# An antibody Fv on an archaeal winged helix-turn-helix domain: side chains at the interface

## A glutamate between two chains

The most distinctive residue of this site is a glutamate that both antibody chains hold at once. It lies on the ArnR1-like winged helix-turn-helix domain-containing protein from Candidatus Aramenus sulfurataquae, whose sequence here may be one domain of the whole protein. Winged helix-turn-helix folds are best known for binding DNA.

Target sequence: MIIAMSERALSSPLKRRILAYLKENGPSAFKEIKDNVRVSTDSLKLALSDLEADGVVKRGKDKISLTEEGERLAGKNKLTL

Starting Fv, heavy chain (HC) and light chain (LC): VH: EVQLVQSGPELKKPGASVKVSCKASGYTFTGYDLNWVRQAPGQGLEWMGWIYTKDGETTYADDFKGRFVFSLDTSVSTAYLQISSLKAEDTAVYYCERPKKRNNWGQGTLVTVSS VL: DIQVTQSPSSLSASVGDRVTITCITSTDDVLLINWYQQKPGKVPKLLISGFSTLQPGVPSRFSGSGSGTDFTLTISSLQPEDVATYYCLQIILYPRTFGQGTKVEIK

Computed backbone of the complex, before any changes:
Amino acid sequence: MIIAMSERALSSPLKRRILAYLKENGPSAFKEIKDNVRVSTDSLKLALSDLEADGVVKRGKDKISLTEEGERLAGKNKLTL
Amino acid sequence: EVQLVQSGPELKKPGASVKVSCKASGYTFTGYDLNWVRQAPGQGLEWMGWIYTKDGETTYADDFKGRFVFSLDTSVSTAYLQISSLKAEDTAVYYCERPKKRNNWGQGTLVTVSS
Amino acid sequence: DIQVTQSPSSLSASVGDRVTITCITSTDDVLLINWYQQKPGKVPKLLISGFSTLQPGVPSRFSGSGSGTDFTLTISSLQPEDVATYYCLQIILYPRTFGQGTKVEIK
Repeated sequence: MIIAMSERALSSPLKRRILAYLKENGPSAFKEIKDNVRVSTDSLKLALSDLEADGVVKRGKDKISLTEEGERLAGKNKLTL
Repeated sequence: EVQLVQSGPELKKPGASVKVSCKASGYTFTGYDLNWVRQAPGQGLEWMGWIYTKDGETTYADDFKGRFVFSLDTSVSTAYLQISSLKAEDTAVYYCERPKKRNNWGQGTLVTVSS
Repeated sequence: DIQVTQSPSSLSASVGDRVTITCITSTDDVLLINWYQQKPGKVPKLLISGFSTLQPGVPSRFSGSGSGTDFTLTISSLQPEDVATYYCLQIILYPRTFGQGTKVEIK
């Protein structure tokens, strides 16, 4: 189901931060994302690869952006009680 | 270049309805969020929710589920906020806002609800 | 919903002073915060997005920082044109939530 693949992108706090940052800022360089989501280079690379494989982010020239599905998912982050 | 131009001020009685418009120009309207933000007189900012301009999907903050409805007319690059069953506490300035690096705010629409 | 508590609610400082404004969030995990400036009679203006990304045209005396649940907007040297109310907004979880605002004045 497409919804189950989409929910993998929201499964970790780091992925949620990446989605929220990109939704708010649009296409962004790796360093801009890293500085704001505050993780190691290797952690960010891994998370971005997972998000790209899930069809949630895409890479341009030297910028990362949300896909259309990524835009929708970023608007669904809710605190689970 | 990017502009969000909102409809003019409204004076309404309790129980009436109002529809605020937010016309966009200077960019491709579809494919962006539009947020709605409320500011009661002398008070702070309150996030109401957003609408995705490509397909009309919405998210509302809990306090705005019900009487508040976001909608679009993409043929004229315009978003709408409709408030039904107006109450005195709905008196506020209502803003539309486009996020991303060319962040832009509409000029605000004052809605006054008084008997 | 996430609570965002802004402090102080108002402050008065001299030109050239360092000013700090703090937002404390009710959840203990890593959030993203936007900071907005609203001058009297004007619409809000985004200063800093995410955590520390300064928006184009915003003077470098503005900066964002934080640790844990505490997020800080710093004005390194207050100027007369910085008289405004400042708001933080948490942007990671929905619904998004503004702080209550901090009114900054020159004494």

Binder residues are numbered sequentially along each chain, not by an antibody scheme. The structures and the outcomes in this document are both computed; no affinity is measured.

The glutamate is Glu24 of the target. In the starting design, LC Arg96 forms a salt bridge with it, LC Asn34 hydrogen-bonds to it, LC Ile91 packs against it, and the backbone of HC Lys100 pairs with its backbone. Around it the target mixes charges: Arg16, Arg17, Lys23, Arg38 and Arg72 are basic, while Glu32, Glu68 and Glu71 are acidic. The C-terminal stretch from Asn77 to Leu79 borders LC CDR3.

## HC CDR3 and LC CDR1

The first variant joins HC K100Y + LC V30E. Predicted affinity decreases sharply, and the starting design remains the current lead. In that design, HC Lys100 does several jobs: its side chain hydrogen-bonds to the backbone of target Lys23, forms a salt bridge with Glu71 and lies against Asn25 and Gly26. LC Val30 rests on Arg17. The variant's own contacts cannot be read, because the model does not place it reliably. Tyrosine has no positive charge to offer Glu71, which probably contributes, but the two changes are not separated.

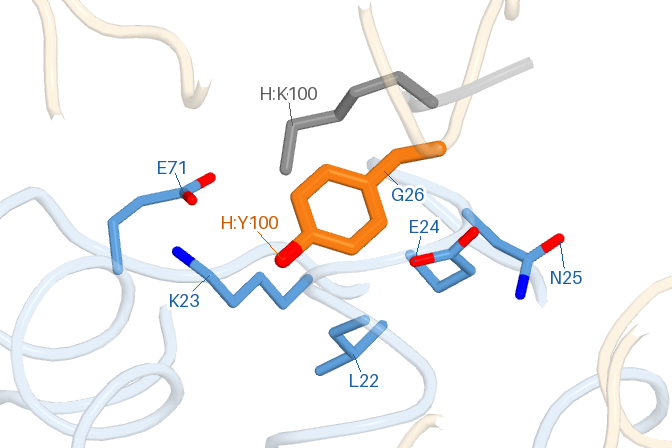
HC K100Y laid onto the earlier design's pose, with the old side chain gray, the new one orange and target residues Lys23, Glu24, Asn25 and Glu71 among those in blue. Here and below, any dashes link polar atoms that lie close in one sampled model; a bond that most other predictions lack is treated as absent in the text.

## LC CDR3 and the C-terminal stretch

The next variant carries LC L93F alone. Predicted affinity increases clearly, and L93F enters the current lead. Leu93 packs against target Asn77, Lys78 and Leu79; Phe93 keeps Lys78 and Leu79 but no longer registers against Asn77. Elsewhere, HC Lys100 loses its hydrogen bond to the backbone of Lys23. A plausible reason for the net gain is that the larger aromatic ring offers more nonpolar surface to Leu79.

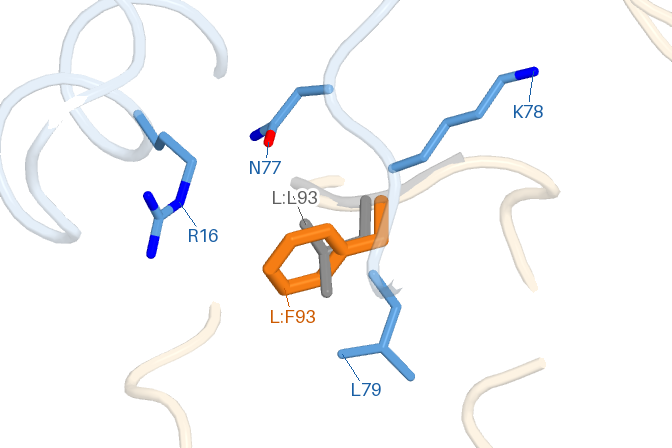
LC L93F beside target residues Arg16, Asn77, Lys78 and Leu79.

LC T53V + LC Y94F follow together. Predicted affinity decreases sharply, so neither change is kept. In the current lead, Thr53 hydrogen-bonds to target Tyr21 and Asn36 through its side chain and again to Asn36 through its backbone. Tyr94 packs on Gly75 and pairs backbone to backbone with Asn77. The variant has no reliable pose to compare. Valine cannot replace the side-chain hydrogen bonds of threonine, which may account for part of the loss; the share due to Y94F stays unknown.

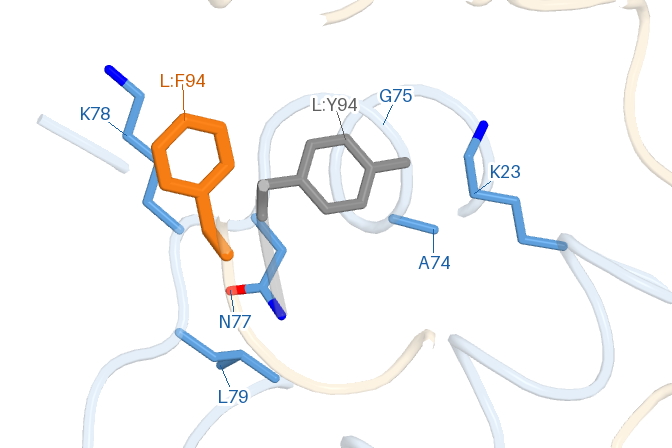
LC Y94F near target residues Lys23, Ala74, Gly75, Asn77, Lys78 and Leu79.

## The tip of HC CDR3 and LC CDR1

Here the variant combines HC K101R + LC L31G. Predicted affinity increases greatly, and both changes join the current lead. Lys101 forms a salt bridge with target Glu32 and hydrogen-bonds to the backbone of Pro27, with Lys63 uncomfortably near. Arg101 keeps the salt bridge, packs on Asn25, and hydrogen-bonds to Ser28 and to the backbone of Asn25. At LC position 31, the backbone hydrogen bond to Arg38 survives the loss of the leucine side chain. Arginine's larger polar head probably helps it reach several partners, yet the pair is tested only as a pair, so the gain belongs to neither change alone.

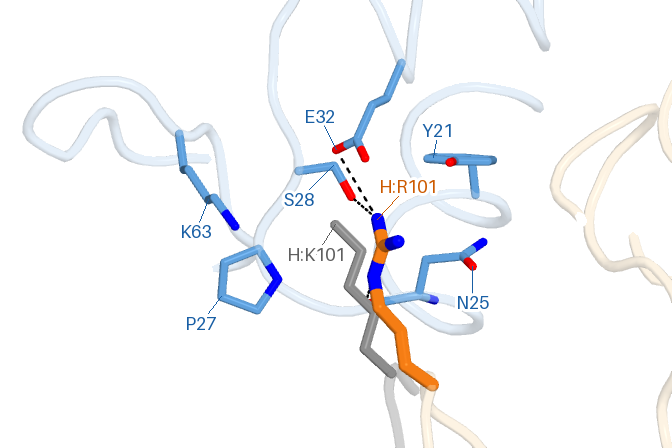
HC K101R among target residues Asn25, Pro27, Ser28, Glu32 and Lys63.

The following variant is LC V30I + LC Y94S. Predicted affinity decreases, and the current lead stands. Ile30 retains the backbone hydrogen bond that Val30 makes to target Arg17. Ser94 still touches Lys78 but gives up packing on Lys76 and the backbone pairing with Asn77. LC Asp28 also loses its backbone hydrogen bond to Arg17, and HC Lys100 its bond to the backbone of Lys23. The lost contacts agree with the drop, without showing which change causes it.

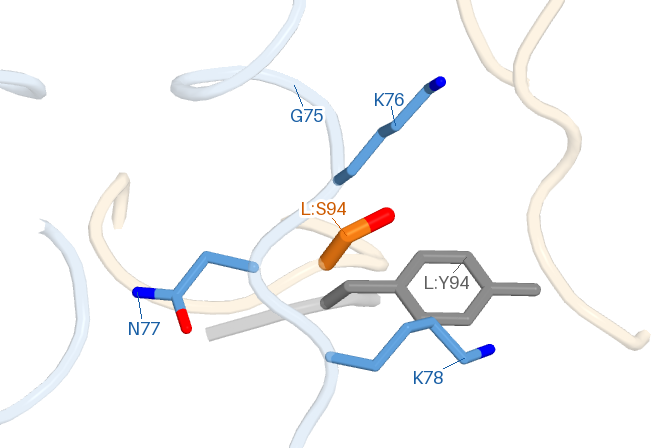
LC Y94S near target residues Gly75, Lys76, Asn77 and Lys78.

With LC V30L, position 30 changes by itself. Predicted affinity decreases, and valine stays. Leu30 packs its side chain on target Arg17, but the backbone hydrogen bond to that residue disappears. HC Asp33 also stops packing on Lys23. The new nonpolar contact evidently does not compensate in the prediction, perhaps because the longer side chain fits less well here than valine.

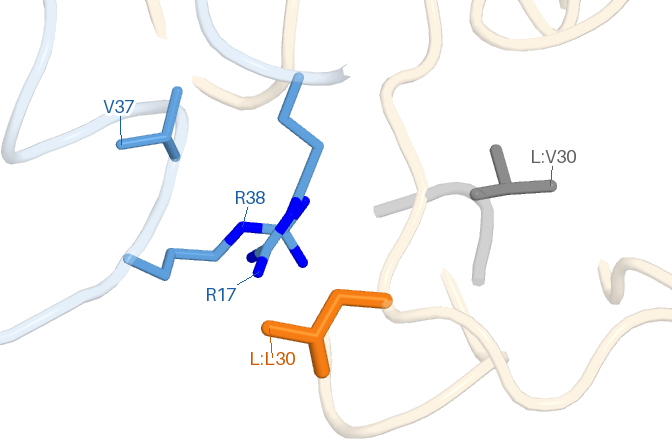
LC V30L, with the old binder laid onto the new pose, near target residues Arg17, Val37 and Arg38.

## HC CDR1 at Lys23

HC D33E lengthens an acidic side chain while keeping its charge. Predicted affinity decreases, and Asp33 remains in the current lead. Both residues pack on target Lys23 and form a salt bridge with it, but Glu33 also comes close to Glu24, a residue of the same charge. Farther away, HC Asp55 loses its salt bridge with Arg72. The added repulsion near Glu24 is a likely part of the cost.

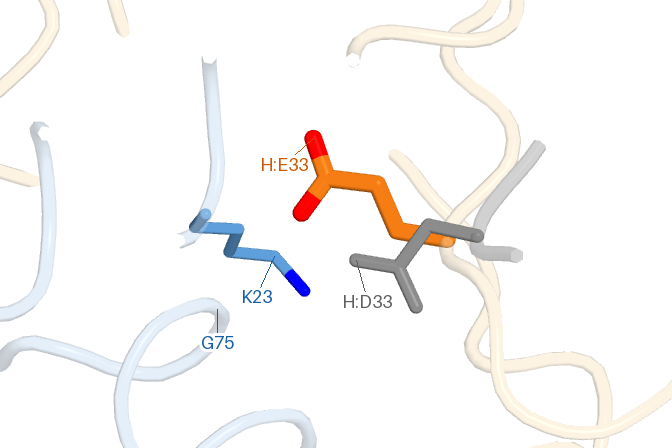
HC D33E beside target residues Lys23 and Gly75.

## LC CDR1 facing Arg17 and Arg38

The variant LC G31D places an acid close to two target arginines. Predicted affinity decreases sharply, and glycine is retained. Asp31 gains packing and a salt bridge with Arg17 and still makes the backbone hydrogen bond to Arg38. Against this, LC Asp28 loses its backbone hydrogen bond to Arg17, and HC Asp33 its packing on Lys23. These contacts do not explain so large a fall; the case shows that a new salt bridge need not bring a better prediction.

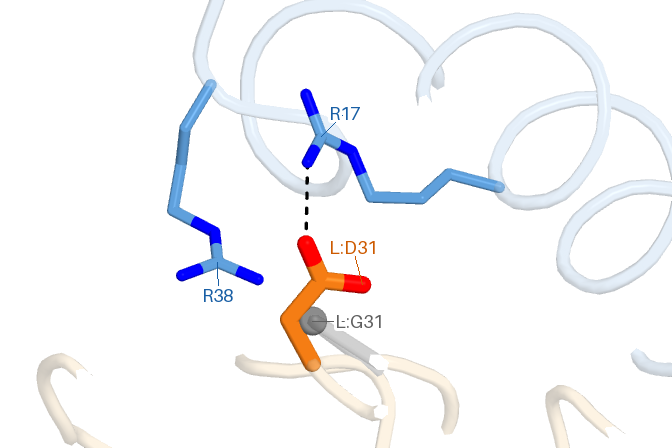
LC G31D beside target residues Arg17 and Arg38.

## The LC face from Arg16 to Asn36

LC S49H + LC I92E are introduced together. Predicted affinity decreases, and the current lead is unchanged. His49 keeps the hydrogen bond to target Asn25 and adds packing on Asn25 and Tyr21. Glu92 exchanges nonpolar packing on Arg16 for salt bridges with Arg16 and Arg17, still packing on Arg17 and holding its backbone hydrogen bond to Asn77. On paper the local contacts look richer, so they leave the decrease unexplained, and neither change can be blamed separately.

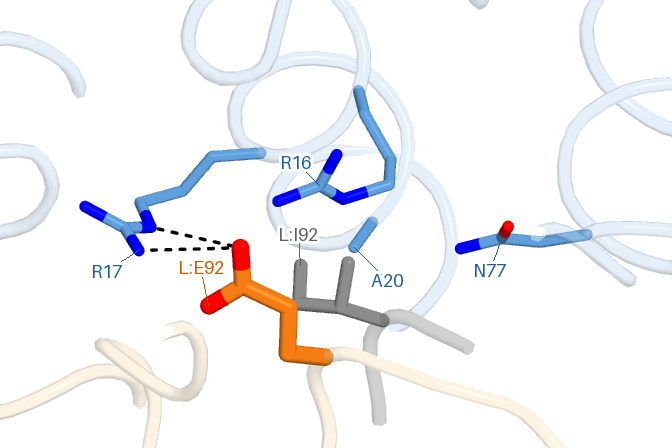
LC I92E near target residues Arg16, Arg17, Ala20 and Asn77.

LC F51Y adds a hydroxyl group to an aromatic ring. Predicted affinity is essentially unchanged, and the current lead keeps phenylalanine. Both side chains pack on target Asn36 and Arg38, and both residues make a backbone hydrogen bond to Asn36. The added hydroxyl finds no new partner, which fits the flat result.

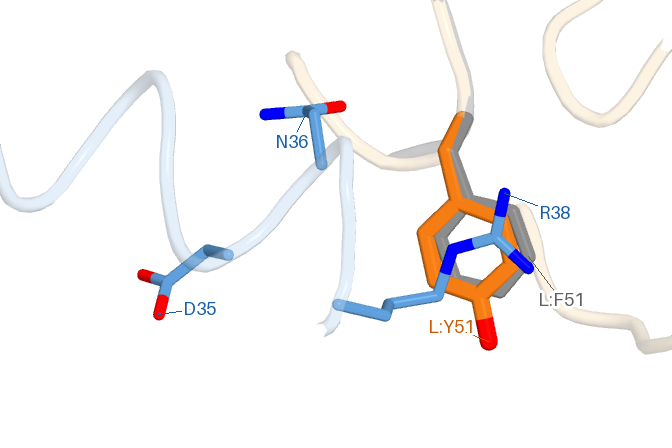
LC F51Y against target residues Asp35, Asn36 and Arg38.

## Arg16 and the neighboring CDR loops

This variant pairs HC R102P + LC D29E. Predicted affinity increases clearly, and both changes enter the current lead. HC position 102 has no lasting contact with the target before or after. LC Asp29 only grazes Pro13, Arg16 and Arg17, whereas Glu29 forms a salt bridge with Arg16. The longer acidic side chain probably reaches the arginine better, though a contribution from proline within HC CDR3 cannot be excluded.

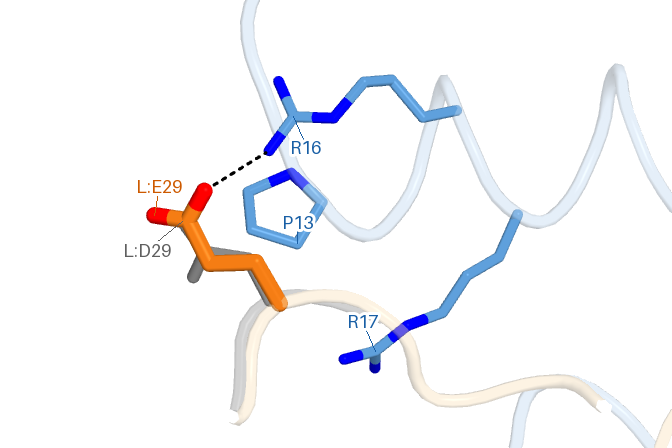
LC D29E beside target residues Pro13, Arg16 and Arg17.

HC D33Y + LC G31E come as another pair. Predicted affinity decreases sharply, and neither is adopted. Tyr33 packs on target Lys23 and Gly75 but gives up the salt bridge that Asp33 makes with Lys23. Glu31 packs on Arg17 while its backbone still bonds to Arg38. HC Glu57 also loses its salt bridge with Lys76. Losing the negative charge opposite Lys23 is a reasonable partial explanation, with the effect of G31E unresolved.

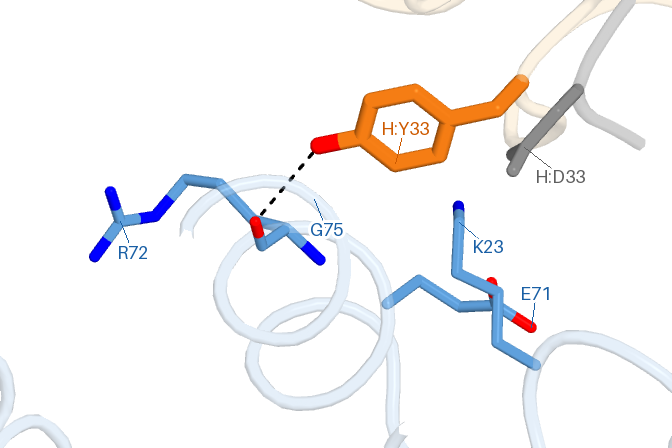
HC D33Y near target residues Lys23, Glu71, Arg72 and Gly75.

In LC V30L + LC G50L, two leucines enter the light chain. Predicted affinity decreases sharply, and the current lead persists. Leu30 packs on target Arg17 and Arg38, and Leu50 on Tyr21, Glu24, Asn25 and Asn36, where Gly50 makes only light contact. Meanwhile three backbone hydrogen bonds vanish: those of Val30 and Asp28 to Arg17, and that of Phe51 to Asn36. The added bulk may disturb these loops, costing more than the packing returns.

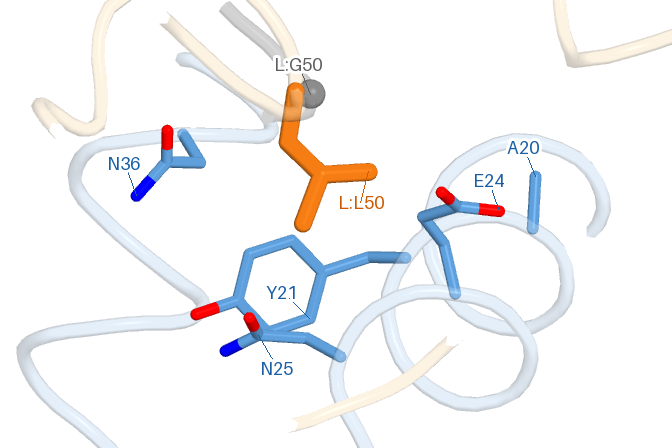
LC G50L among target residues Tyr21, Glu24, Asn25 and Asn36.

## CDR3 of both chains

LC Y94S now appears without a companion. Predicted affinity stays about the same, and the current lead retains tyrosine. Tyr94 packs on target Asn77; Ser94 loses that packing but pairs backbone to backbone with the same residue. One contact may simply offset the other.

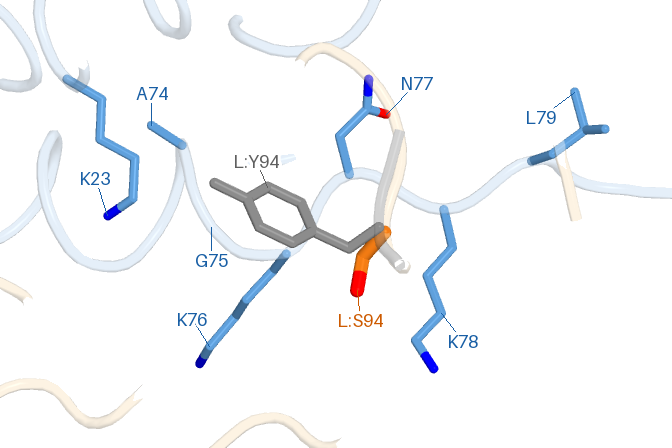
LC Y94S near target residues Gly75, Lys76, Asn77 and Lys78.

HC P99K puts a basic side chain beside Glu24. Predicted affinity again shows no real difference, and proline stays. Pro99 lies only loosely against target Lys23 and Glu24, while Lys99 forms a salt bridge with Glu24. HC Tyr52 gains a hydrogen bond to Glu68, but HC Lys100 loses its bond to the backbone of Lys23. These gains and losses plausibly balance.

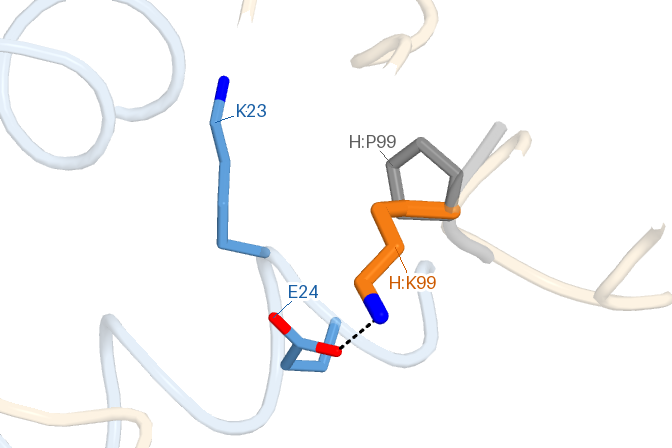
HC P99K beside target residues Lys23 and Glu24.

## The final design

The best design overall is the current lead as it now stands, carrying LC L93F, HC K101R, LC L31G, HC R102P and LC D29E. Its predicted affinity is much higher than that of the starting Fv.

Final Fv, HC and LC: VH: EVQLVQSGPELKKPGASVKVSCKASGYTFTGYDLNWVRQAPGQGLEWMGWIYTKDGETTYADDFKGRFVFSLDTSVSTAYLQISSLKAEDTAVYYCERPKRPNNWGQGTLVTVSS VL: DIQVTQSPSSLSASVGDRVTITCITSTDEVGLINWYQQKPGKVPKLLISGFSTLQPGVPSRFSGSGSGTDFTLTISSLQPEDVATYYCLQIIFYPRTFGQGTKVEIK

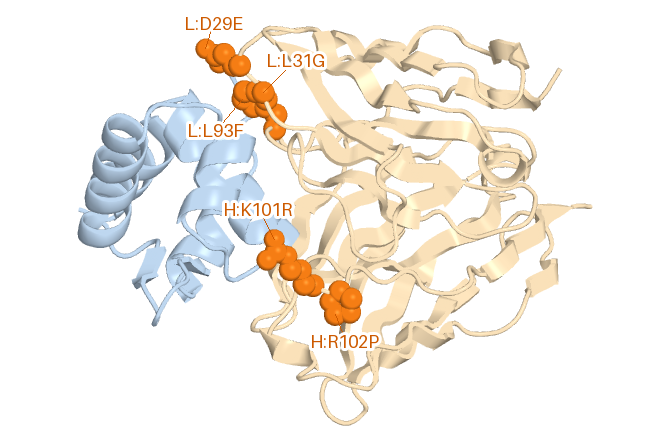
The whole final complex, target pale blue and binder pale orange, with side chains that differ from the start shown as orange spheres.

## What this target wants from a binder

The predictions favor charge matched residue by residue. On HC, a short acid at position 33 suits Lys23: glutamate scores lower, and tyrosine does so in a pair. Lys100 bridges Glu71 and the Lys23 backbone, and its only replacement fails alongside another change. Arginine at 101 serves Glu32, Ser28 and Asn25, although its gain is shared with L31G.

On LC, the predictions favor a large aromatic at 93 against Lys78 and Leu79, and glutamate at 29 for Arg16, the latter with credit shared. Valine suits position 30; glutamate, isoleucine and leucine, all larger, appear only in variants that score lower, and leucine does so alone. Glycine is favored at 31, where aspartate alone is costly despite its salt bridge. Thr53, with hydrogen bonds to Tyr21 and Asn36, and the small Gly50 also look worth keeping, though each is tested only within a pair.

Some positions are forgiving: 51 accepts phenylalanine or tyrosine, 94 tolerates serine in the final design, and HC 99 takes proline or lysine. What to avoid is extra bulk in LC CDR1, acids placed near Glu24, and the assumption that any added contact improves predicted affinity.